# Mutating a nanobody against an Acidovorax monooxygenase

Target, an antibiotic biosynthesis monooxygenase from Acidovorax sp.: MPANHAKTHRATARFRIDKFAAPTPAVDEFVAQMKHLQTTLQAQPGCTHAAVLTDLGGPGRFNVLTWVEWQDQASVDAAAAVMQKQFASSGFDPKAFMQRLGVDGDLGVYAAV

Starting nanobody: QVQLQESGGGLVQAGGSLRLSCAASGRTDSLAAMGWFRQAPGKEREFVTAIIPMWGITNYADSVKGRFTISRDNAKNTAYLQMNSLKPEDTAVYYCAGGGRVRLNGPQFGKYWGQGTQVTVSS

The predicted pose of the binder on its target:
Amino acid sequence: MPANHAKTHRATARFRIDKFAAPTPAVDEFVAQMKHLQTTLQAQPGCTHAAVLTDLGGPGRFNVLTWVEWQDQASVDAAAAVMQKQFASSGFDPKAFMQRLGVDGDLGVYAAV
Amino acid sequence: QVQLQESGGGLVQAGGSLRLSCAASGRTDSLAAMGWFRQAPGKEREFVTAIIPMWGITNYADSVKGRFTISRDNAKNTAYLQMNSLKPEDTAVYYCAGGGRVRLNGPQFGKYWGQGTQVTVSS
Repeated sequence: MPANHAKTHRATARFRIDKFAAPTPAVDEFVAQMKHLQTTLQAQPGCTHAAVLTDLGGPGRFNVLTWVEWQDQASVDAAAAVMQKQFASSGFDPKAFMQRLGVDGDLGVYAAV
Repeated sequence: QVQLQESGGGLVQAGGSLRLSCAASGRTDSLAAMGWFRQAPGKEREFVTAIIPMWGITNYADSVKGRFTISRDNAKNTAYLQMNSLKPEDTAVYYCAGGGRVRLNGPQFGKYWGQGTQVTVSS
């Protein structure tokens, strides 16, 4: 009973899902930056999907969502290291950026059930 | 299940330094962030610092900014807290904490907690 690589891959898949509350004047700049960062993530080994999403209205406070899917946790960890290196080399400070725009976030990593 | 074990606490004179460690074991891939809280006698547990690896973000309580530094060794699943210029008001039990979710403007994790390590700063 050999394991199917696709089924083993899905069992190890990780979903990096971050939700953001971006003030209306900041939304366009914030979304543009999130799309820019995802360009680097999409090029990383093990990235299987990436999207920046906006809400279609409603009472919730979060209006921007970033969604990145990874083959496994090792891919997530390697990507985090690449992103930190890119931040250092470009001078991009994520905390200062969020503070300037007034963006709040709720960050998470998920596995499929 | 994740287990967190703190180490490095002790007695130190005011102005001194200590380095705390928090080793994570078990299903550590469920940790989006790691951090430290502390509880002084007669006070509620308070946030000290957290690190969010994906963003390379560190957050600090105002009372410790410039004196404390958090870091993480992802390969060892261990967080470190370097505490410099210690003051008597830093005396507390320091708890390592971790969670699969974290807010940028303050920690909202506490799903996993260590047992705590005592830090005592004498004047």

The binder's CDR2 sits among the target's helices, with Trp55 in a hydrophobic pocket. CDR3 runs along the target strand from Asp104 to Val109, and CDR1 reaches target Arg14. Numbering is sequential along each chain.

All structures and binding outcomes here are computed, not measured. Each candidate is compared with the parent, the best design up to that point.

## 1. Ala32Val and Lys111Asp

This pair is predicted to bind better and becomes the parent. In CDR1, Ala32 only grazes the target strand, whereas the larger valine rests against target Leu107 and Gly108. Binder position 111 makes no lasting contact either way. Improved packing is the likelier explanation, but neither mutation is tested alone.

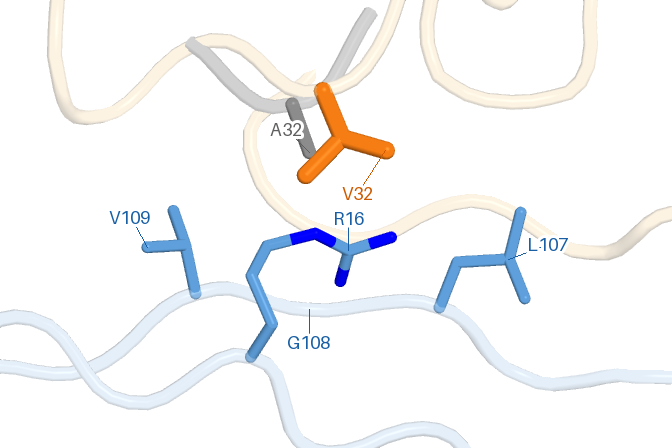
Ala32Val near target Leu107, Gly108 and Val109, with the old side chain gray, the new one orange and target residues blue. Each close-up shows one of several predicted models, with close polar atoms joined by dashes; the text counts only contacts that most of the models share.

## 2. Ile52Val

Computed binding goes down, so the parent stays. Ile52 in CDR2 leans on target Leu107, and valine, one carbon shorter, hardly reaches it. That small hydrophobic contact appears to matter.

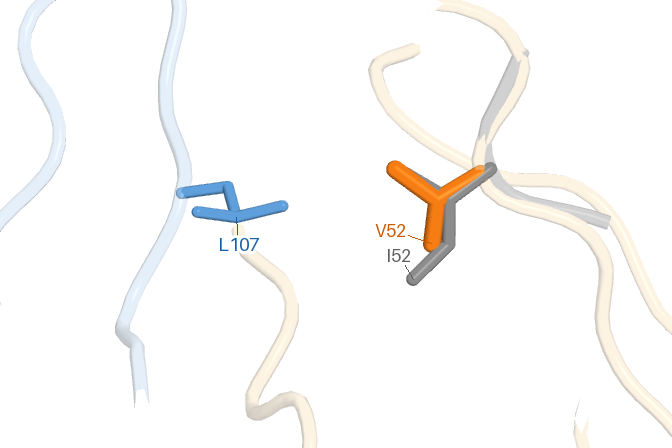
Ile52Val beside target Leu107.

## 3. Pro53Phe

The candidate comes out ahead in the prediction and is carried forward. CDR2 position 53 keeps its backbone hydrogen bond to target Gln84. Neighboring Met54 gains its own backbone bond to Gln84 and a contact with target Met83, although binder Val32 loses Leu107. The benefit may be indirect, with the loop settling better against the helix.

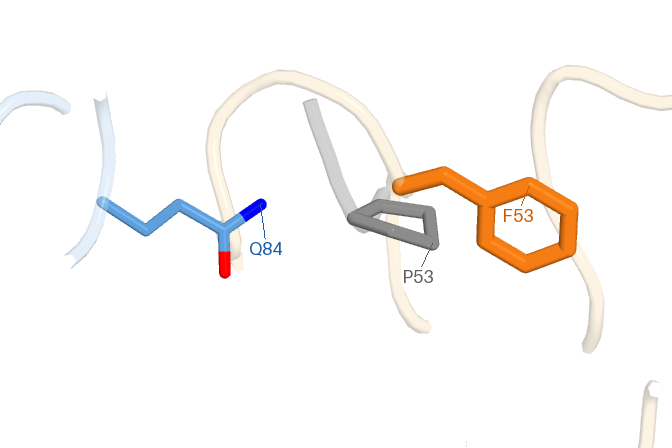
Pro53Phe with target Gln84.

## 4. Ile52Val and Phe53Tyr

The result is a predicted loss, and both mutations are dropped. Tyr53 hydrogen-bonds to target Asp77 and touches Ala80, but gives up the backbone bond to Gln84. Val52 again falls short of target Leu107. Since Ile52Val is already unfavorable alone, tyrosine's own effect is unclear.

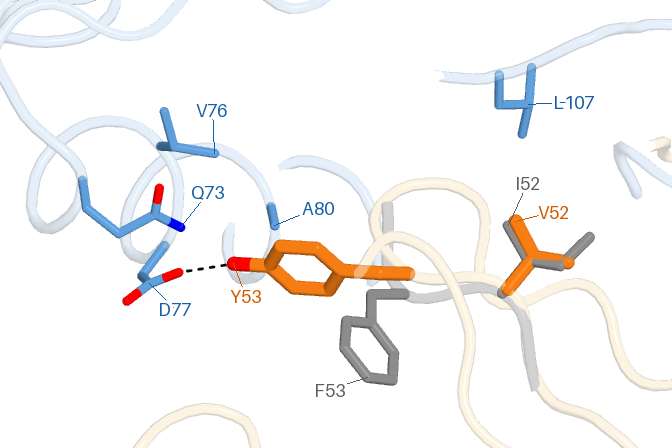
Phe53Tyr and Ile52Val with target Asp77, Ala80 and Leu107.

## 5. Arg101Leu

This candidate is expected to be a much weaker binder and is discarded. Arg101 in CDR3 forms a salt bridge with target Asp106, despite lying near the positive target Lys19. Leucine cannot make that bridge, and no reliable binding pose emerges. The charge pair probably outweighs the nearby repulsion.

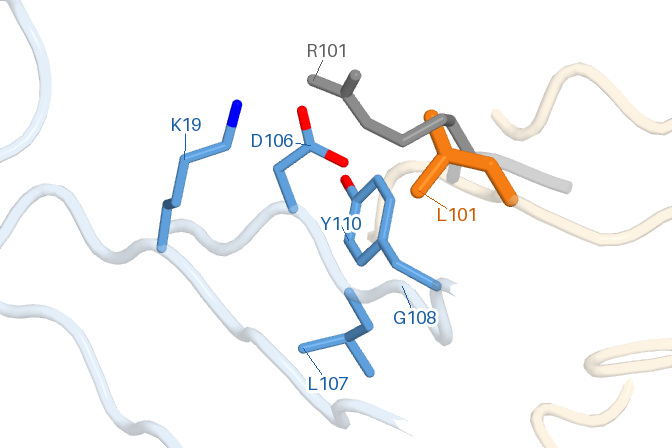
Arg101Leu near target Lys19 and Asp106.

## 6. Phe53Trp, Met54Phe and Trp55Phe

These mutations come out behind in the prediction, leaving the parent unchanged. Trp53 adds contacts with target Val76, Asp77 and Ala80, while Phe54 picks up Arg16 and Val76 but loses Met83. However, Trp55 reaches target Met34, Leu37, Phe87, Pro94 and Met98, and the smaller Phe55 keeps only Phe87. An underfilled pocket could outweigh the additions.

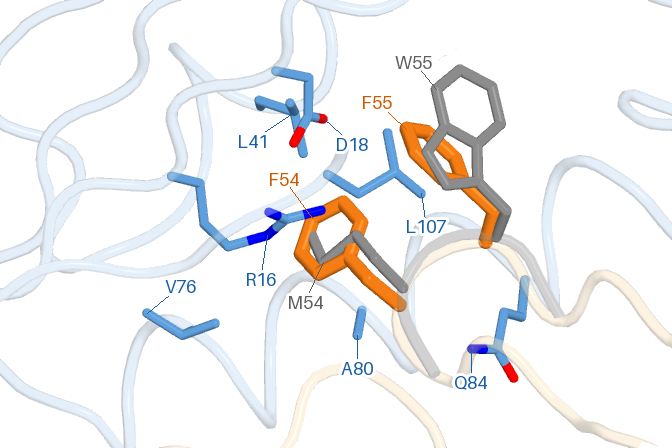
Trp55Phe and Met54Phe with target Arg16, Leu41, Val76 and Ala80.

## 7. Arg103His

The mutant is predicted to bind worse and is not kept. Arg103 in CDR3 forms a salt bridge with target Asp104, touches Asp106 and sits near Arg61. Histidine, shorter and mostly neutral, retains only the Asp106 contact. Escaping the like charge apparently does not repay the lost bridge.

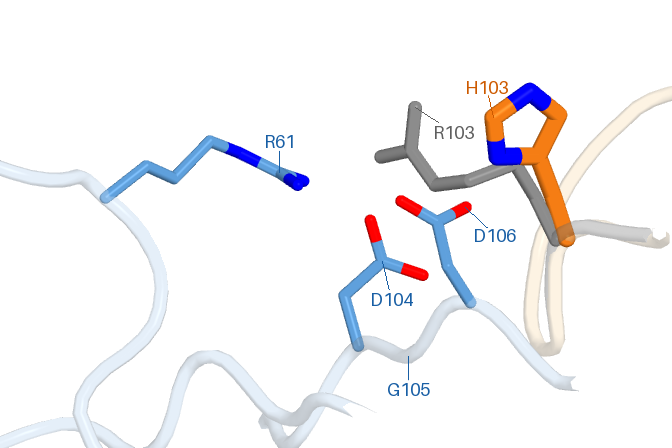
Arg103His with target Arg61, Asp104 and Asp106.

## 8. Ile52Leu, Trp55Phe and Gly100Ser

Computed binding drops sharply, and the parent stands. Leu52 scarcely meets target Leu107, suggesting that isoleucine's shape matters as well as its size. Phe55 loses target Met34 and Leu37, and binder Met54 loses Met83 and its Gln84 bond. CDR3 position 100 only skims the strand, before and after. The damage seems concentrated in CDR2.

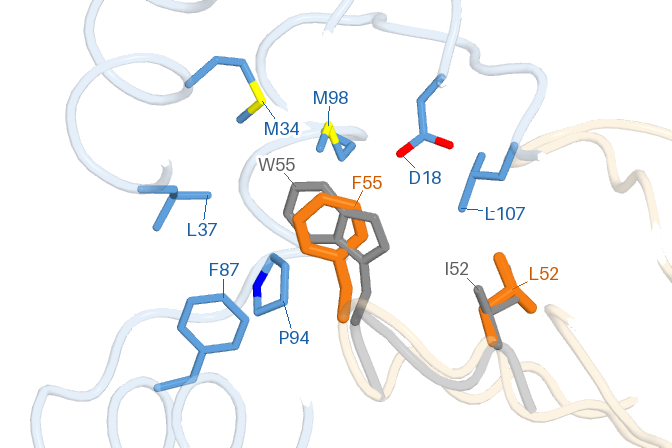
Trp55Phe and Ile52Leu with target Met34, Leu37, Phe87 and Leu107.

## 9. Val32Pro, Arg103Asn and Leu104Asn

A large predicted loss rules this candidate out. In the parent, CDR3's Leu104 nestles against target Phe20, Met98 and Leu107, a greasy site poorly suited to asparagine. Asn103 cannot form the salt bridge to target Asp104, and proline may distort CDR1 beside the strand. The binder cannot be placed with confidence, so these remain inferences.

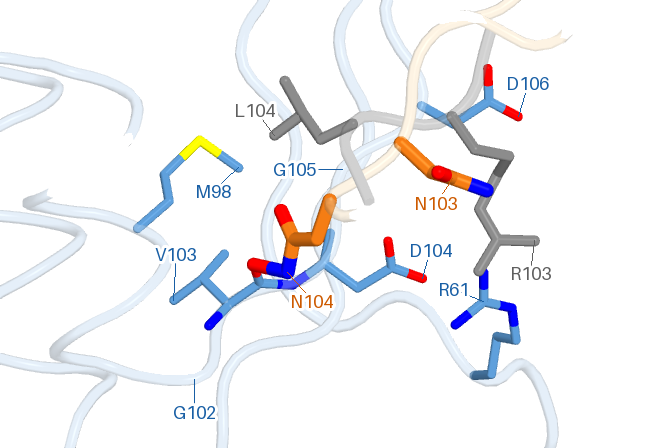
Leu104Asn and Arg103Asn near target Met98, Asp104 and Asp106.

## 10. Arg101Phe, Val102Leu and Leu104Met

This set is predicted to bind far worse and is set aside. The parent's Val102 and Leu104 pair backbone to backbone with target Leu107 and Gly105, and new side chains might disturb that arrangement. There is no dependable pose to inspect. Losing the Arg101 bridge to target Asp106 could be enough, as candidate 5 suggests.

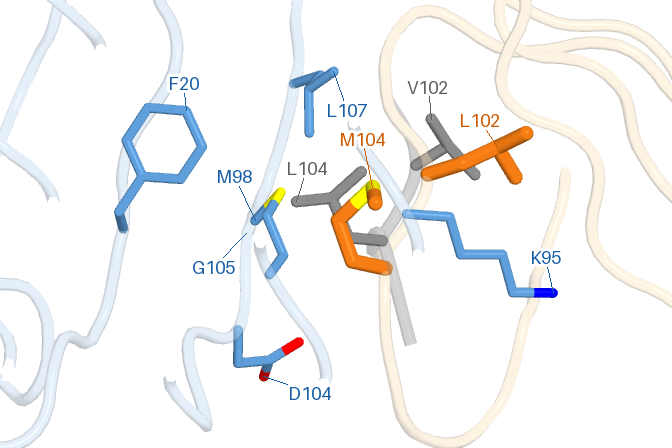
Leu104Met and Val102Leu near target Phe20, Met98 and Leu107.

## 11. Asp29Glu and Asn105Asp

The pair falls far behind in the prediction and is rejected. In CDR1, the longer Glu29 still touches target Gln73 but loses the salt bridge to Arg14. In CDR3, Asp105 loses the hydrogen bond to target Val103's backbone and puts a negative charge beside target Asp104. Some CDR2 contacts also disappear. Either mutation could be responsible.

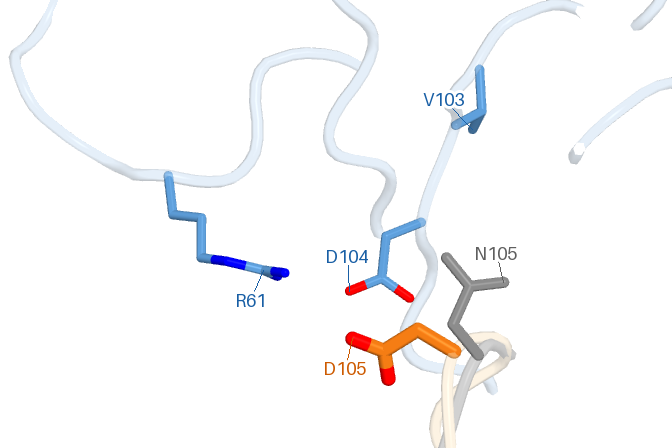
Asn105Asp with target Arg61, Val103 and Asp104.

## 12. Met54Phe, Gly99Ala and Leu104Ile

This combination is expected to be a stronger binder and becomes the parent. Phe54 keeps methionine's contacts with target Leu41, Ala80, Met83 and Gln84, and adds Arg16 and Val76. Ile104 loses target Phe20 but gains a backbone hydrogen bond to Asp104. Binder Ala99 has no persistent contact, while framework Asn74 now bonds to target Asp77.

The broader aromatic packing plausibly helps, though it is not isolated. Phe54 also appears in candidate 6, but here Trp55 is intact.

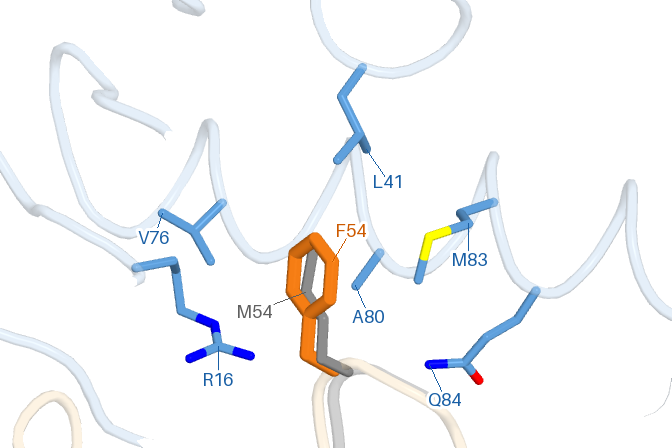
Met54Phe among target Arg16, Leu41, Val76, Ala80 and Met83.

## 13. Ile57Gln, Asn59Asp and Arg103Lys

Computed binding falls steeply, so none of these is kept. In CDR2, Ile57 lies against target Pro94 and Lys95, and Asn59 hydrogen-bonds to Lys95. Aspartate could in principle pair with that lysine, and Lys103 preserves the charge facing target Asp104. Yet no convincing pose forms, and the contacts cannot identify the cause.

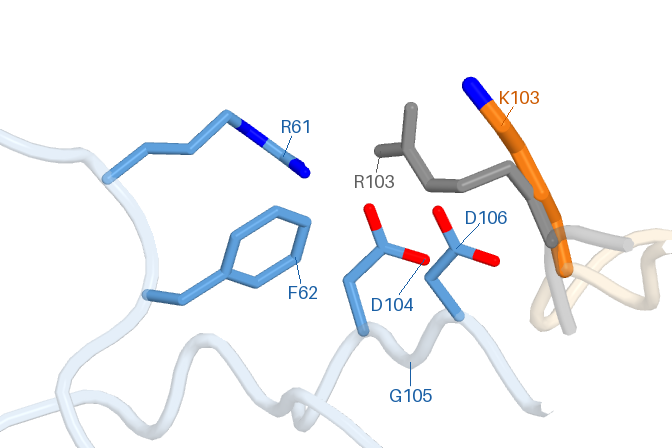
Arg103Lys near target Arg61, Asp104 and Asp106.

## 14. Val32Leu, Trp55Asp and Arg103Tyr

The prediction is a heavy loss, and the parent is retained. Asp55 would put a small, charged group in tryptophan's hydrophobic pocket. Tyr103 removes the charge facing target Asp104, and Leu32 adds bulk beside target Gly108 and Val109. With the pose unresolved, the pocket mismatch is only the leading suspect.

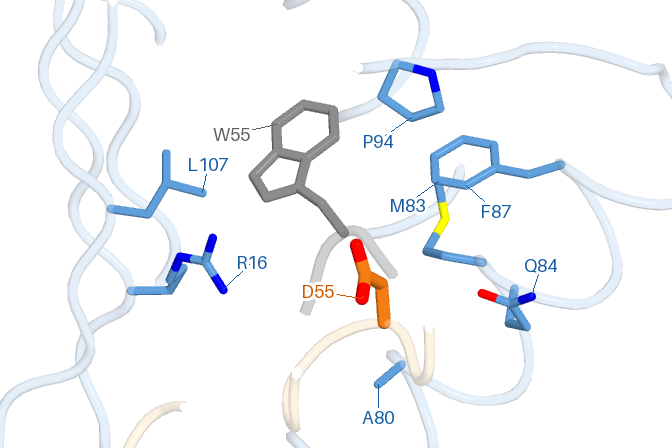
Trp55Asp near target Met83, Phe87 and Pro94.

## 15. Asp29Tyr, Phe54Ser and Ile104Trp

This candidate is expected to bind much more weakly and goes no further. Tyr29 cannot form the salt bridge to target Arg14, Ser54 gives up a broad nonpolar surface, and Trp104 may crowd the space by target Met98 and Leu107. No trustworthy pose is available to separate these effects.

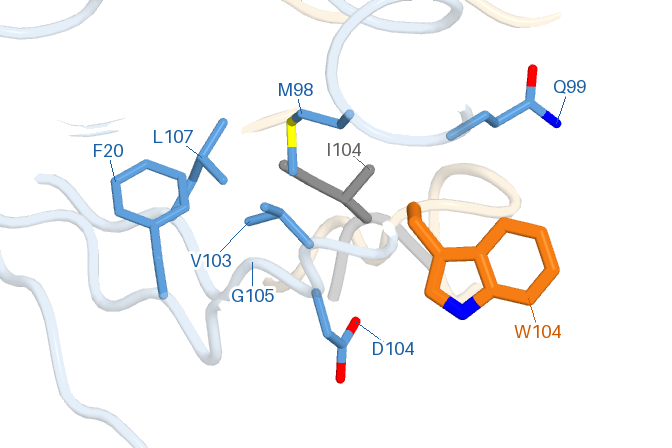
Ile104Trp near target Phe20, Met98 and Leu107.

## 16. Phe53Gly

Glycine comes out behind in the prediction, so phenylalanine stays. Position 53 loses its backbone bond to target Gln84, binder Asn74 loses its bond to target Asp77, and a few packing contacts shift. Since phenylalanine's own bond uses the backbone, its side chain may serve to hold CDR2 in a shape that flexible glycine maintains poorly.

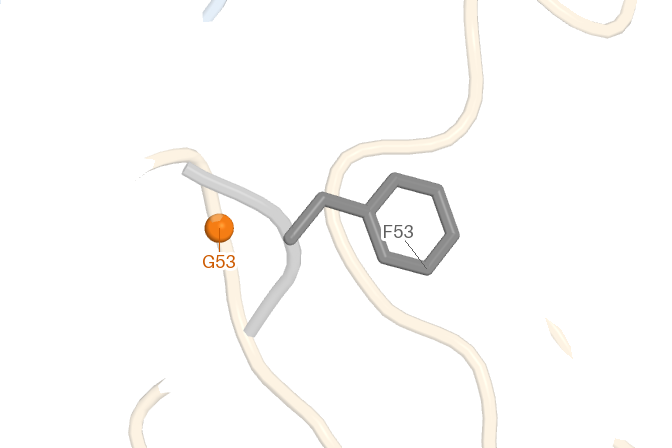
Phe53Gly, with no target residue close enough to be drawn.

## What this target wants from a binder

Candidate 12 is the best overall: QVQLQESGGGLVQAGGSLRLSCAASGRTDSLVAMGWFRQAPGKEREFVTAIIFFWGITNYADSVKGRFTISRDNAKNTAYLQMNSLKPEDTAVYYCAGAGRVRINGPQFGDYWGQGTQVTVSS

It carries Ala32Val, Pro53Phe, Met54Phe, Gly99Ala, Leu104Ile and Lys111Asp. It is predicted to bind far better than the starting nanobody, with moderate confidence in the modelled interface.

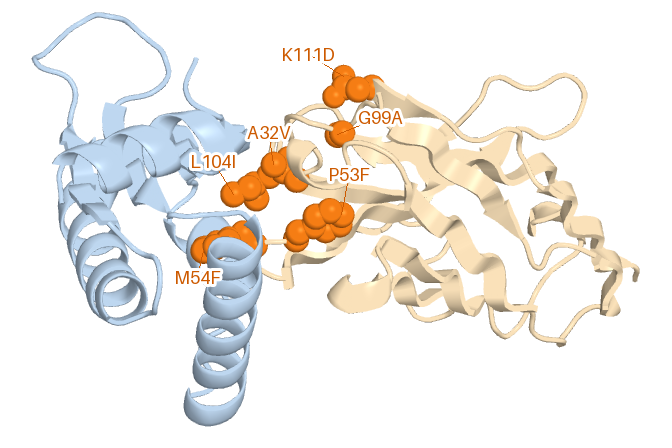
The final complex, with the target pale blue, the binder pale orange and side chains that differ from the start as orange spheres.

Against the helices, the predictions favor a bulky hydrophobic CDR2: Phe53 apparently supporting the loop, Phe54 covering target Leu41, Val76 and Ala80, and Trp55 filling the pocket by target Met34 and Leu37. Along the strand, they favor aliphatic side chains at binder positions 32, 52, 102 and 104, with CDR3's backbone pairing preserved.

They also favor keeping the binder's three salt bridges: Asp29 to target Arg14, Arg101 to target Asp106, and Arg103 to target Asp104.

Single mutations argue against shortening Ile52, putting glycine at 53, or trading Arg101 or Arg103 for a neutral residue. Evidence from combined mutations is less direct, but it discourages shrinking Trp55, making binder positions 54 or 104 polar, and placing an acid at binder position 105.